Side-chain swaps in an antibody Fv against a CENP-V/GFA domain protein

The starting design is an antibody Fv that sits across strands and loops of a eukaryotic CENP-V/GFA domain-containing protein. All structures and binding effects here are computed, and none has been tested experimentally.

Target: MEGLVTHKGGCHCGRVRWEVDAPASVVVLECNCSNCAMRRSTSFIVPEARFRLQPGSEEWLSLYTFGTHQAKHLFCKVCGICSYYKPRSIPDGVSVTVHCVDPGTLRDVQVKCFDGKNWEASLAASDISKLSKEEN

Starting design: VH: QVQLVQSGAEVKKPGSSVKVSCKASGGSFRYTDIHWVRQAPGQGLEYLGYIMPIVSHTNYNEKFKGRVTITADKSTSTAYMELSSLRSEDTAVYYCARLGTGRGDTGLYYWGQGTMVTVSS VL: DVVMTQSPLSLPVTLGQPASISCRSSQSLLYDNGNTYLYWFQQRPGQSPRRLIYKVSNRSSGVPDRFSGSGSGTDFTLKISRVEAEDVGVYYCMQGLQLPLTFGQGTKLEIK

Structure prediction before any mutation:
């Protein structure tokens, strides 16, 4: 496995916990869709197979959707933290909130900002979509 | 490869209930909506609602409010649609469907084979 | 609910000739991300619906290039450049912008 590290993380109160296999150096998106902008979401994308929700955490999740209802924003119903979500644009991926990763396993975080008008084209042209593929 | 396999045909009396199953394989069951659509004989397609299994989140077409219940069993990757207080006009083929997994692909791409439900006295 | 209106409802065609089906929505299907959520399905006799076109003009995998979609806003068209015998069936448009998802009435394509 090229440079994969198991990162642990979750919400603030600890009721939602997960593990994710990803490089120690990740590229994060600052998405400016209306929901992400309001909560300042900054996330990196992994293949869903590399993301593992701790059993029992699902009972503490609250789901919010809007518009086409395709993006699945998953909040801890107690502390309100959205530690991961299902992005609309990459349906085989999981978006992991970088600030919800426990300290100690991330080495570098490179931030890439997207304009709402061009975010799908910018994401398609970037290396970020490669990080969500199993082959990566 | 995503596949949706539904339970077999049913004959029901008015006033009873029917529960149709939809077993999914391939792809993510927990995080992907399972939608339900029906088609009366010789007629068009009519949307019933969906479930997102991870939190059992449902959304129902208001037309069926109070009569439709959609559930999921994550351990068997199976969604269920139950329609109660059946009437003869509920006679239809019932389909489950899932979204496509391609980039930006948001329509109902994967369809079950359909389950014929006949309501007759 | 978004109302989807198809025309014609019955479409007899001669083999090898073009066919065209119109679909109109009661409101724009354009979303603020630039996507337009209009879909086309084919249902052959006795079969489940098969998605042909997603987001106005994108062919699904395995759909022949004789099928094409076009349109914007509230007006959309499905075209078959040369109808083949296997194209017999009912064609539906669908909007994917708002819940509940809604379909056109269907257009039955038959060979004369």
């Amino acid at each position: 496995m090229e440079g994969l590290v198991t990162h642990k993380g979750g919400c603030h109160c600890g009721r939602v916990r997960w593990e994710v296999d990803a490089p120690a150096s990740v590229v994060v998106l600052e998405c400016n869709c209306s929901n992400c902008a309001m909560r300042r979401s900054t996330s990196f994308i992994v293949p869903e197979a590399r993301f593992r929700l701790q059993p029992g955490s699902e009972e503490w999740l609250s789901l919010y959707t809007f518009g086409t209802h395709q993006a699945k924003h998953l909040f801890c119903k107690v502390c309100g933290i959205c530690s991961y979500y299902k992005p609309r644009s990459i349906p085989d991926g999981v978006s992991v909130t970088v600030h919800c990763v426990d300290p100690g396993t991330l080495r570098d975080v490179q931030v890439k900002c997207f304009d709402g008008k061009n975010w799908e084209a910018s994401l398609a042209a970037s290396d970020i979509s490669k990080l969500s593929k199993e082959e990566n | 490869q995503v596949q949706l396999v539904q339970s077999g045909a049913e004959v029901k009396k008015p006033g009873s209930s029917v529960k149709v199953s939809c077993k999914a394989s391939g792809g993510s069951f927990r995080y992907t909506d399972i939608h339900w659509v029906r088609q009366a004989p010789g007629q068009g397609l009519e949307y019933l609602g969906y479930i997102m299994p991870i939190v059992s989140h449902t959304n129902y077409n208001e037309k069926f409010k109070g009569r439709v219940t959609i559930t999921a069993d994550k351990s068997t990757s199976t969604a269920y649609m139950e329609l109660s207080s059946l009437r003869s006009e509920d006679t239809a083929v019932y389909y489950c469907a899932r979204l496509g997994t391609g980039r930006g692909d948001t329509g109902l791409y994967y369809w079950g084979q359909g389950t014929m439900v006949t309501v007759s006295s | 609910d978004v109302v989807m209106t198809q025309s014609p409802l019955s479409l007899p065609v001669t083999l090898g000739q073009p066919a065209s089906i119109s679909c109109r929505s009661s409101q724009s299907l354009l979303y603020d991300n630039g996507n337009t959520y209009l879909y086309w399905f084919q249902q052959r006799p006795g079969q489940s619906p098969r998605r042909l076109i997603y987001k106005v003009s994108n062919r699904s995998s395995g759909v022949p290039d004789r099928f094409s979609g076009s349109g914007s806003g509230t007006d959309f068209t499905l075209k078959i450049s040369r109808v083949e015998a296997e194209d017999v069936g009912v064609y539906y448009c669908m909007q994917g912008l708002q819940l509940p998802l809604t379909f056109g009435q269907g257009t039955k394509l038959e060979i004369k």

Numbering runs sequentially along each chain; binder residues carry VH or VL, and target residues have no prefix. VH M52, VH V55 and VH H57 gather around L63 on a target strand, and VH D33 forms a salt bridge with K72. VH Y31 lies against E48, L74, Y84 and K86. VL Y31, VL Y37, VL L99 and VH T106 cover the loop from G67 to Q70, while VL N35 hydrogen-bonds to E120. Each variant is compared with the template, the best design so far.

The first variant, VL Y31H, changes a CDR-L1 tyrosine that rests on G67 and T68. Predicted binding is reduced. The histidine cannot be placed reliably, so its contacts are uncertain, but a smaller, more polar ring may cover this loop less well.

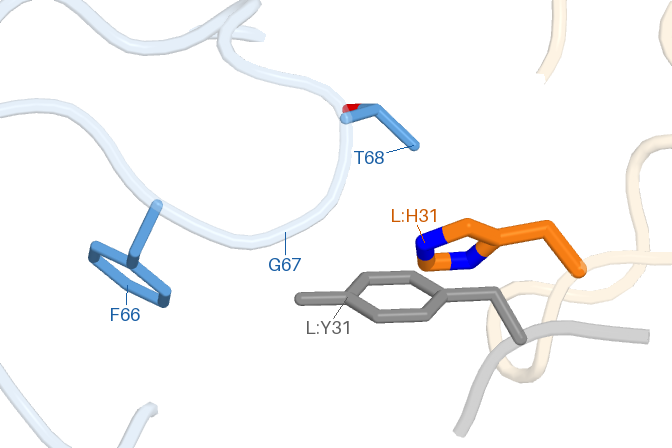
VL Y31H beside F66, G67 and T68, with the old side chain gray, the new one orange and target residues blue. Throughout, dashed lines are the polar contacts of just the one model drawn; the description keeps to bonds found in a majority of the models.

VH I54L alters a CDR-H2 residue that touches the helical E58. Computed binding goes up, and the swap enters the template. Leucine keeps E58 and reaches L74, which VH Y31 stops touching. Branching farther from the backbone probably suits this hydrophobic strand surface.

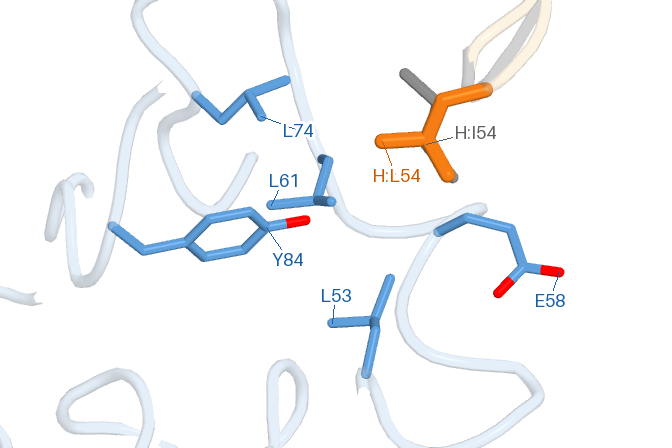
VH I54L among L53, E58, L61, L74 and Y84.

In CDR-L1, VL N33Y replaces an asparagine that only grazes R88 and K117. The swap is predicted to stabilize the complex and is carried forward. Tyrosine lies against R88, K117, W119 and E120, and neighboring VL D32 gains a salt bridge with R88. The ring seems to fill space that asparagine leaves open, perhaps also positioning the arginine for pairing.

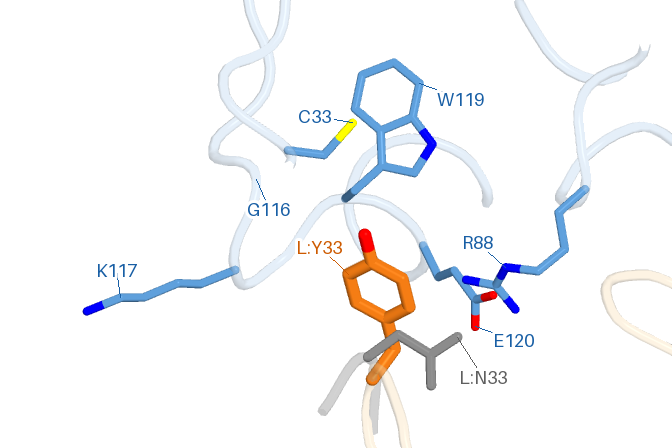
VL N33Y with R88, K117, W119 and E120.

VL D32W exchanges the aspartate now paired with R88 for tryptophan. Computed binding drops sharply. Tryptophan touches S34 and VL Y33 picks up C33, but the salt bridge is gone, and the added packing apparently cannot replace it.

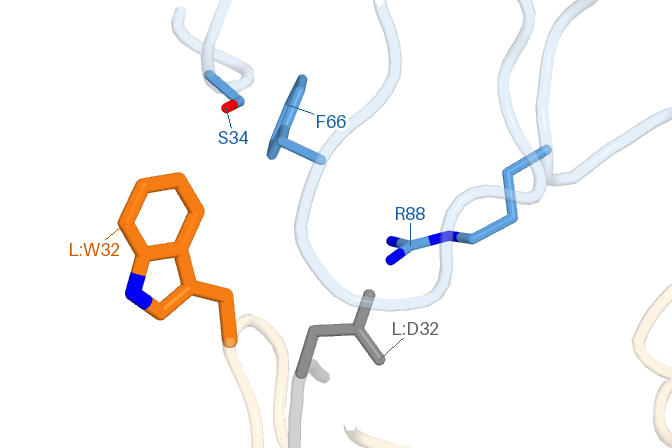
VL D32W near S34, F66 and R88.

VL Y31N puts a small amide in place of the ring on G67 and T68. This is predicted to destabilize the complex greatly. Asparagine leaves both residues and merely brushes R88, which loses its bridge to VL D32, although VH R103 gains S129. The tyrosine may both cover the target loop and support its own neighbors.

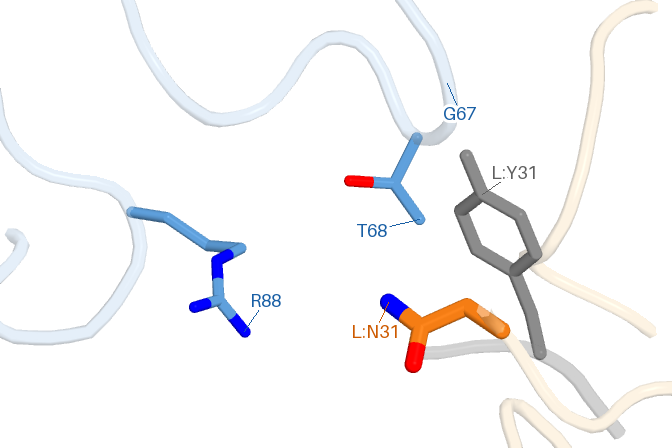
VL Y31N with G67, T68 and R88.

In CDR-H2, VH H57I replaces a histidine that leans on L63. Predicted binding is much reduced. Isoleucine still touches L63, and the only contact lost is between VH R103 and A124. The contacts do not explain so large an effect, though a beta-branched residue may fit poorly here.

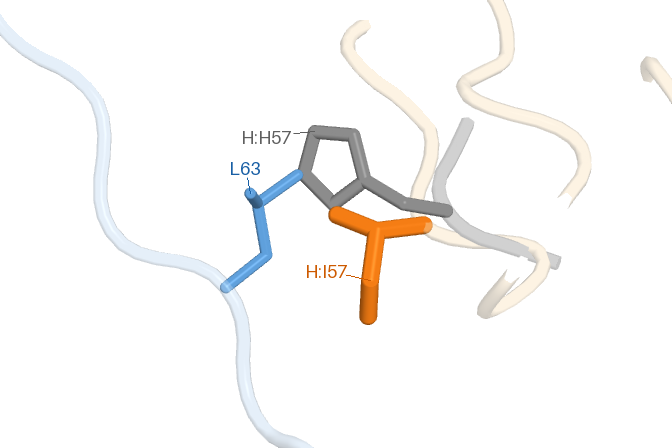
VH H57I beside L63.

VH R103P changes a CDR-H3 arginine in contact with S89 and A124. Predicted binding is improved, and proline joins the template. It keeps only S89, so the benefit may come from stiffening the loop or from removing a positive charge near R88.

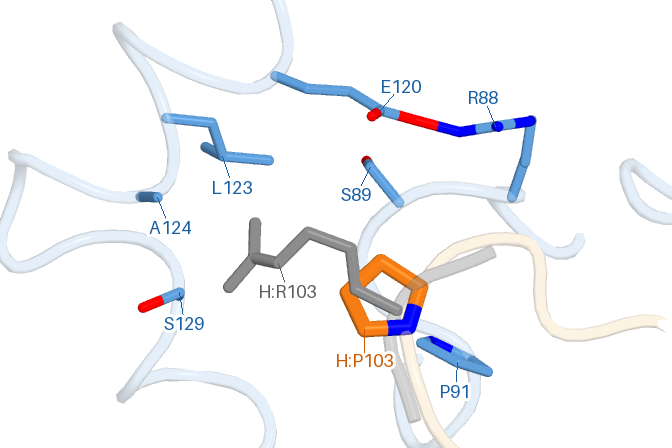
VH R103P with R88, S89, P91, E120, L123 and A124.

Farther along CDR-H3, VH T106L replaces a threonine that now meets T68 and Q70. Computed binding goes down. Leucine retains only Q70, VH P103 leaves S89, VL Y31 leaves T68, and a backbone hydrogen bond between VH G104 and R88 disappears. The larger side chain likely displaces the loop.

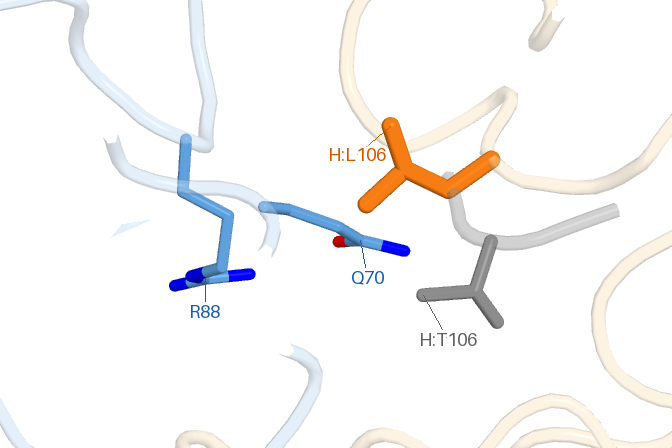
VH T106L near Q70 and R88, with the old binder laid onto the new pose.

VH H57Y offers L63 a larger ring than the histidine touching it. Predicted binding is essentially unchanged, so histidine stays. Tyrosine makes the same contact, and its extra bulk appears to find nothing more.

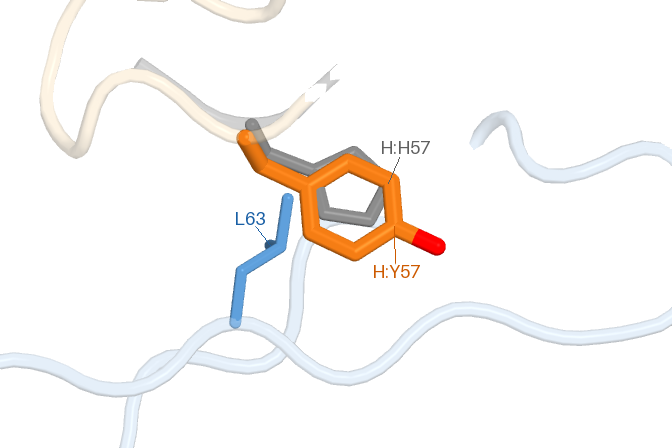
VH H57Y beside L63.

VL N35T swaps the CDR-L1 asparagine that hydrogen-bonds to E120. Computed binding holds about level, and the template keeps asparagine. Threonine preserves the bond and also nestles against E120, while VH P103 gains W119 and L123. The shared hydrogen bond may matter more than these additions.

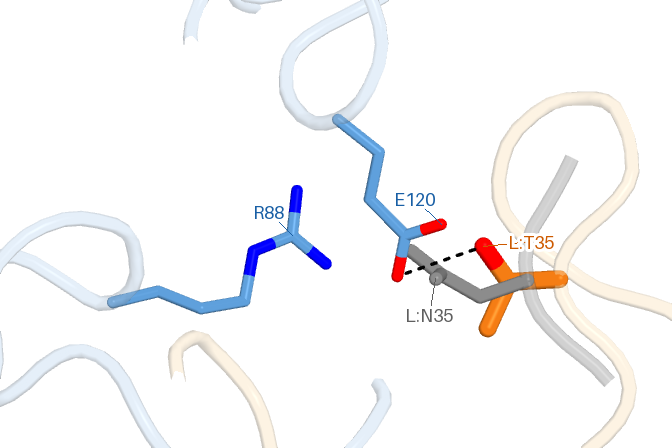
VL N35T with R88 and E120.

In CDR-L3, VL G96P replaces a glycine in faint contact with T68. The swap is predicted to destabilize the complex. Proline finds no lasting partner, VH P103 trades S89 for L123, and VL Y33 loses R88, though VH D105 gains a backbone hydrogen bond to Q70. The rigid ring plausibly disturbs the neighboring loops.

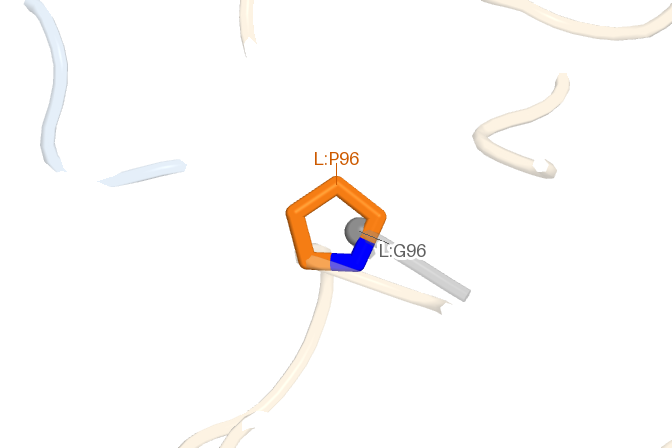
VL G96P, with no target residue close enough to draw.

VH H57Q puts a flexible amide where histidine meets L63. There is little change in predicted binding, and the swap is not kept. Glutamine maintains the contact and adds a hydrogen bond to the L63 backbone, which may only repay the cost of ordering and desolvating the side chain.

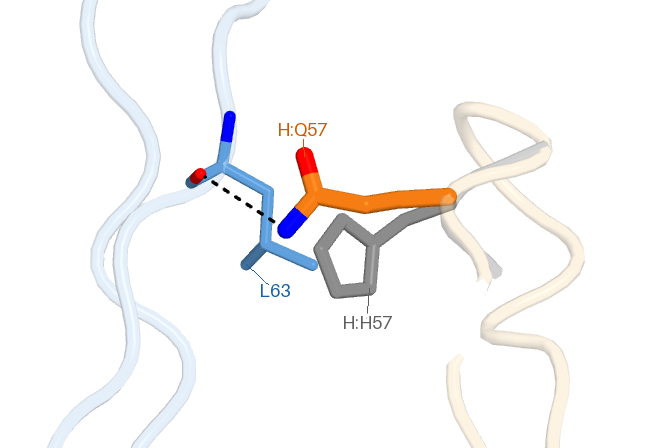
VH H57Q beside L63.

With VL D32H, a mostly neutral ring replaces the acid paired with R88. Predicted binding is reduced. Histidine makes no persistent target contact, which points to the lost salt bridge as the cause.

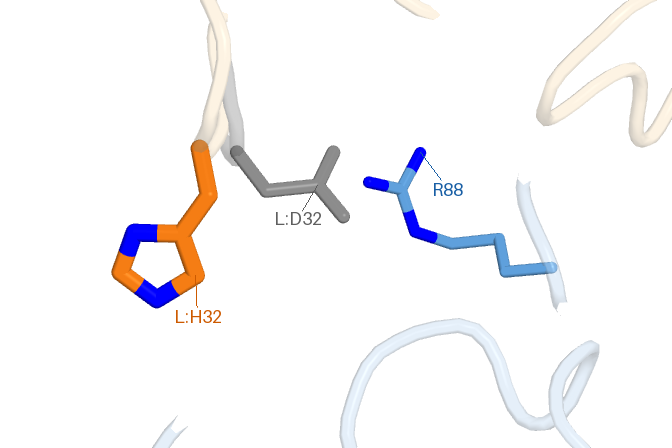
VL D32H near R88.

VL D32R reverses the charge of that same partner of R88. Computed binding goes down. Arginine hydrogen-bonds to S34 but cannot pair with R88. Tryptophan, histidine and arginine all forfeit the bridge, suggesting that the negative charge is what counts.

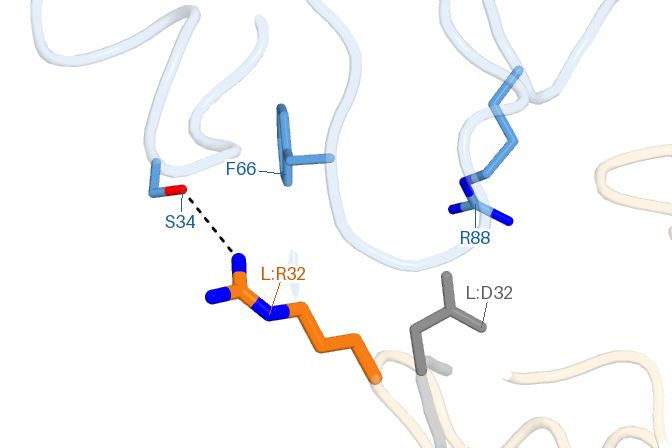
VL D32R with S34, F66 and R88.

VH M52F changes the CDR-H2 methionine lying on L63 and K72. It is predicted to stabilize the complex and becomes part of the template. Phenylalanine has the same partners, so contacts alone do not explain the gain. A flat, less flexible side chain may fit better against the leucine and the lysine's hydrocarbon stem.

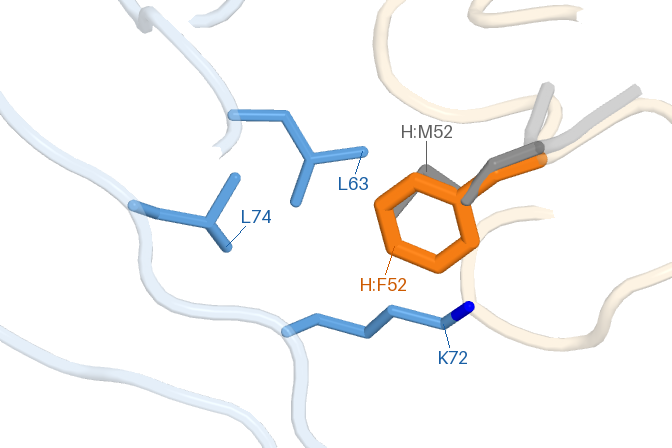
VH M52F with L63, K72 and L74.

VH D105Q replaces a CDR-H3 aspartate that scarcely reaches Q70. Predicted binding is reduced. Glutamine holds no target residue consistently, VH P103 loses S89, VH T106 loses T68, and the backbone bond from VH G104 to R88 breaks. The aspartate probably helps shape the loop.

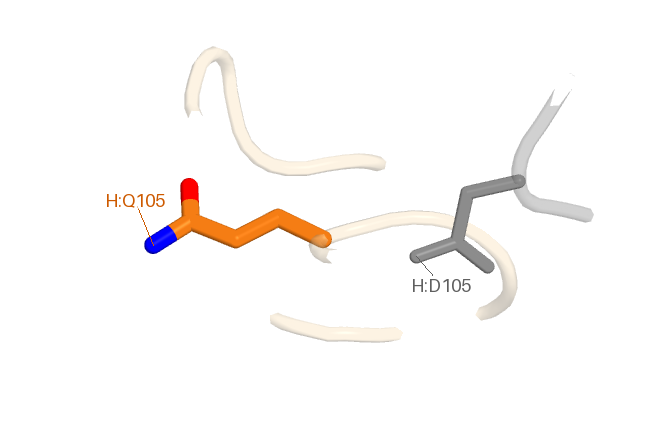
VH D105Q, with the old binder laid onto the new pose and no target residue close enough to draw.

The best design overall carries VH M52F, VH I54L, VH R103P and VL N33Y. Its predicted binding is greatly improved over the start, and its interface is modeled with confidence.

Final design: VH: QVQLVQSGAEVKKPGSSVKVSCKASGGSFRYTDIHWVRQAPGQGLEYLGYIFPLVSHTNYNEKFKGRVTITADKSTSTAYMELSSLRSEDTAVYYCARLGTGPGDTGLYYWGQGTMVTVSS VL: DVVMTQSPLSLPVTLGQPASISCRSSQSLLYDYGNTYLYWFQQRPGQSPRRLIYKVSNRSSGVPDRFSGSGSGTDFTLKISRVEAEDVGVYYCMQGLQLPLTFGQGTKLEIK

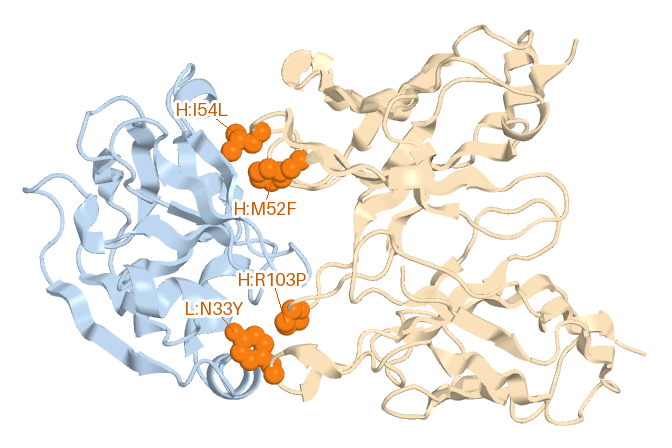
The final complex, with the target pale blue, the binder pale orange and side chains that differ from the start as orange spheres.

On the target's strands, the predictions favor well-fitted hydrophobic residues: VH F52 on L63 and K72, and VH L54 on L74. VH position 57 accepts histidine, tyrosine or glutamine about equally, but isoleucine is strongly disfavored. Nearby, VH V55 covers L61 and L63, VH D33 pairs with K72, and VH S28 and VH Y31 hydrogen-bond to E48 and Y84 respectively, though no variant tests these.

Around the target's loops, the predictions favor tyrosine at VL 31 for G67 and T68, aspartate at VL 32 for R88, tyrosine at VL 33 for R88 and the patch from G116 to E120, and a small hydrogen-bonding residue at VL 35 for E120. They also favor VH P103, VH D105 and VH T106 around the backbone bond from VH G104 to R88. The changes to avoid are removing the acid that faces R88, shrinking VL Y31, and putting larger or stiffer residues at VL G96, VH D105 or VH T106, where the modeled losses spread to neighboring contacts.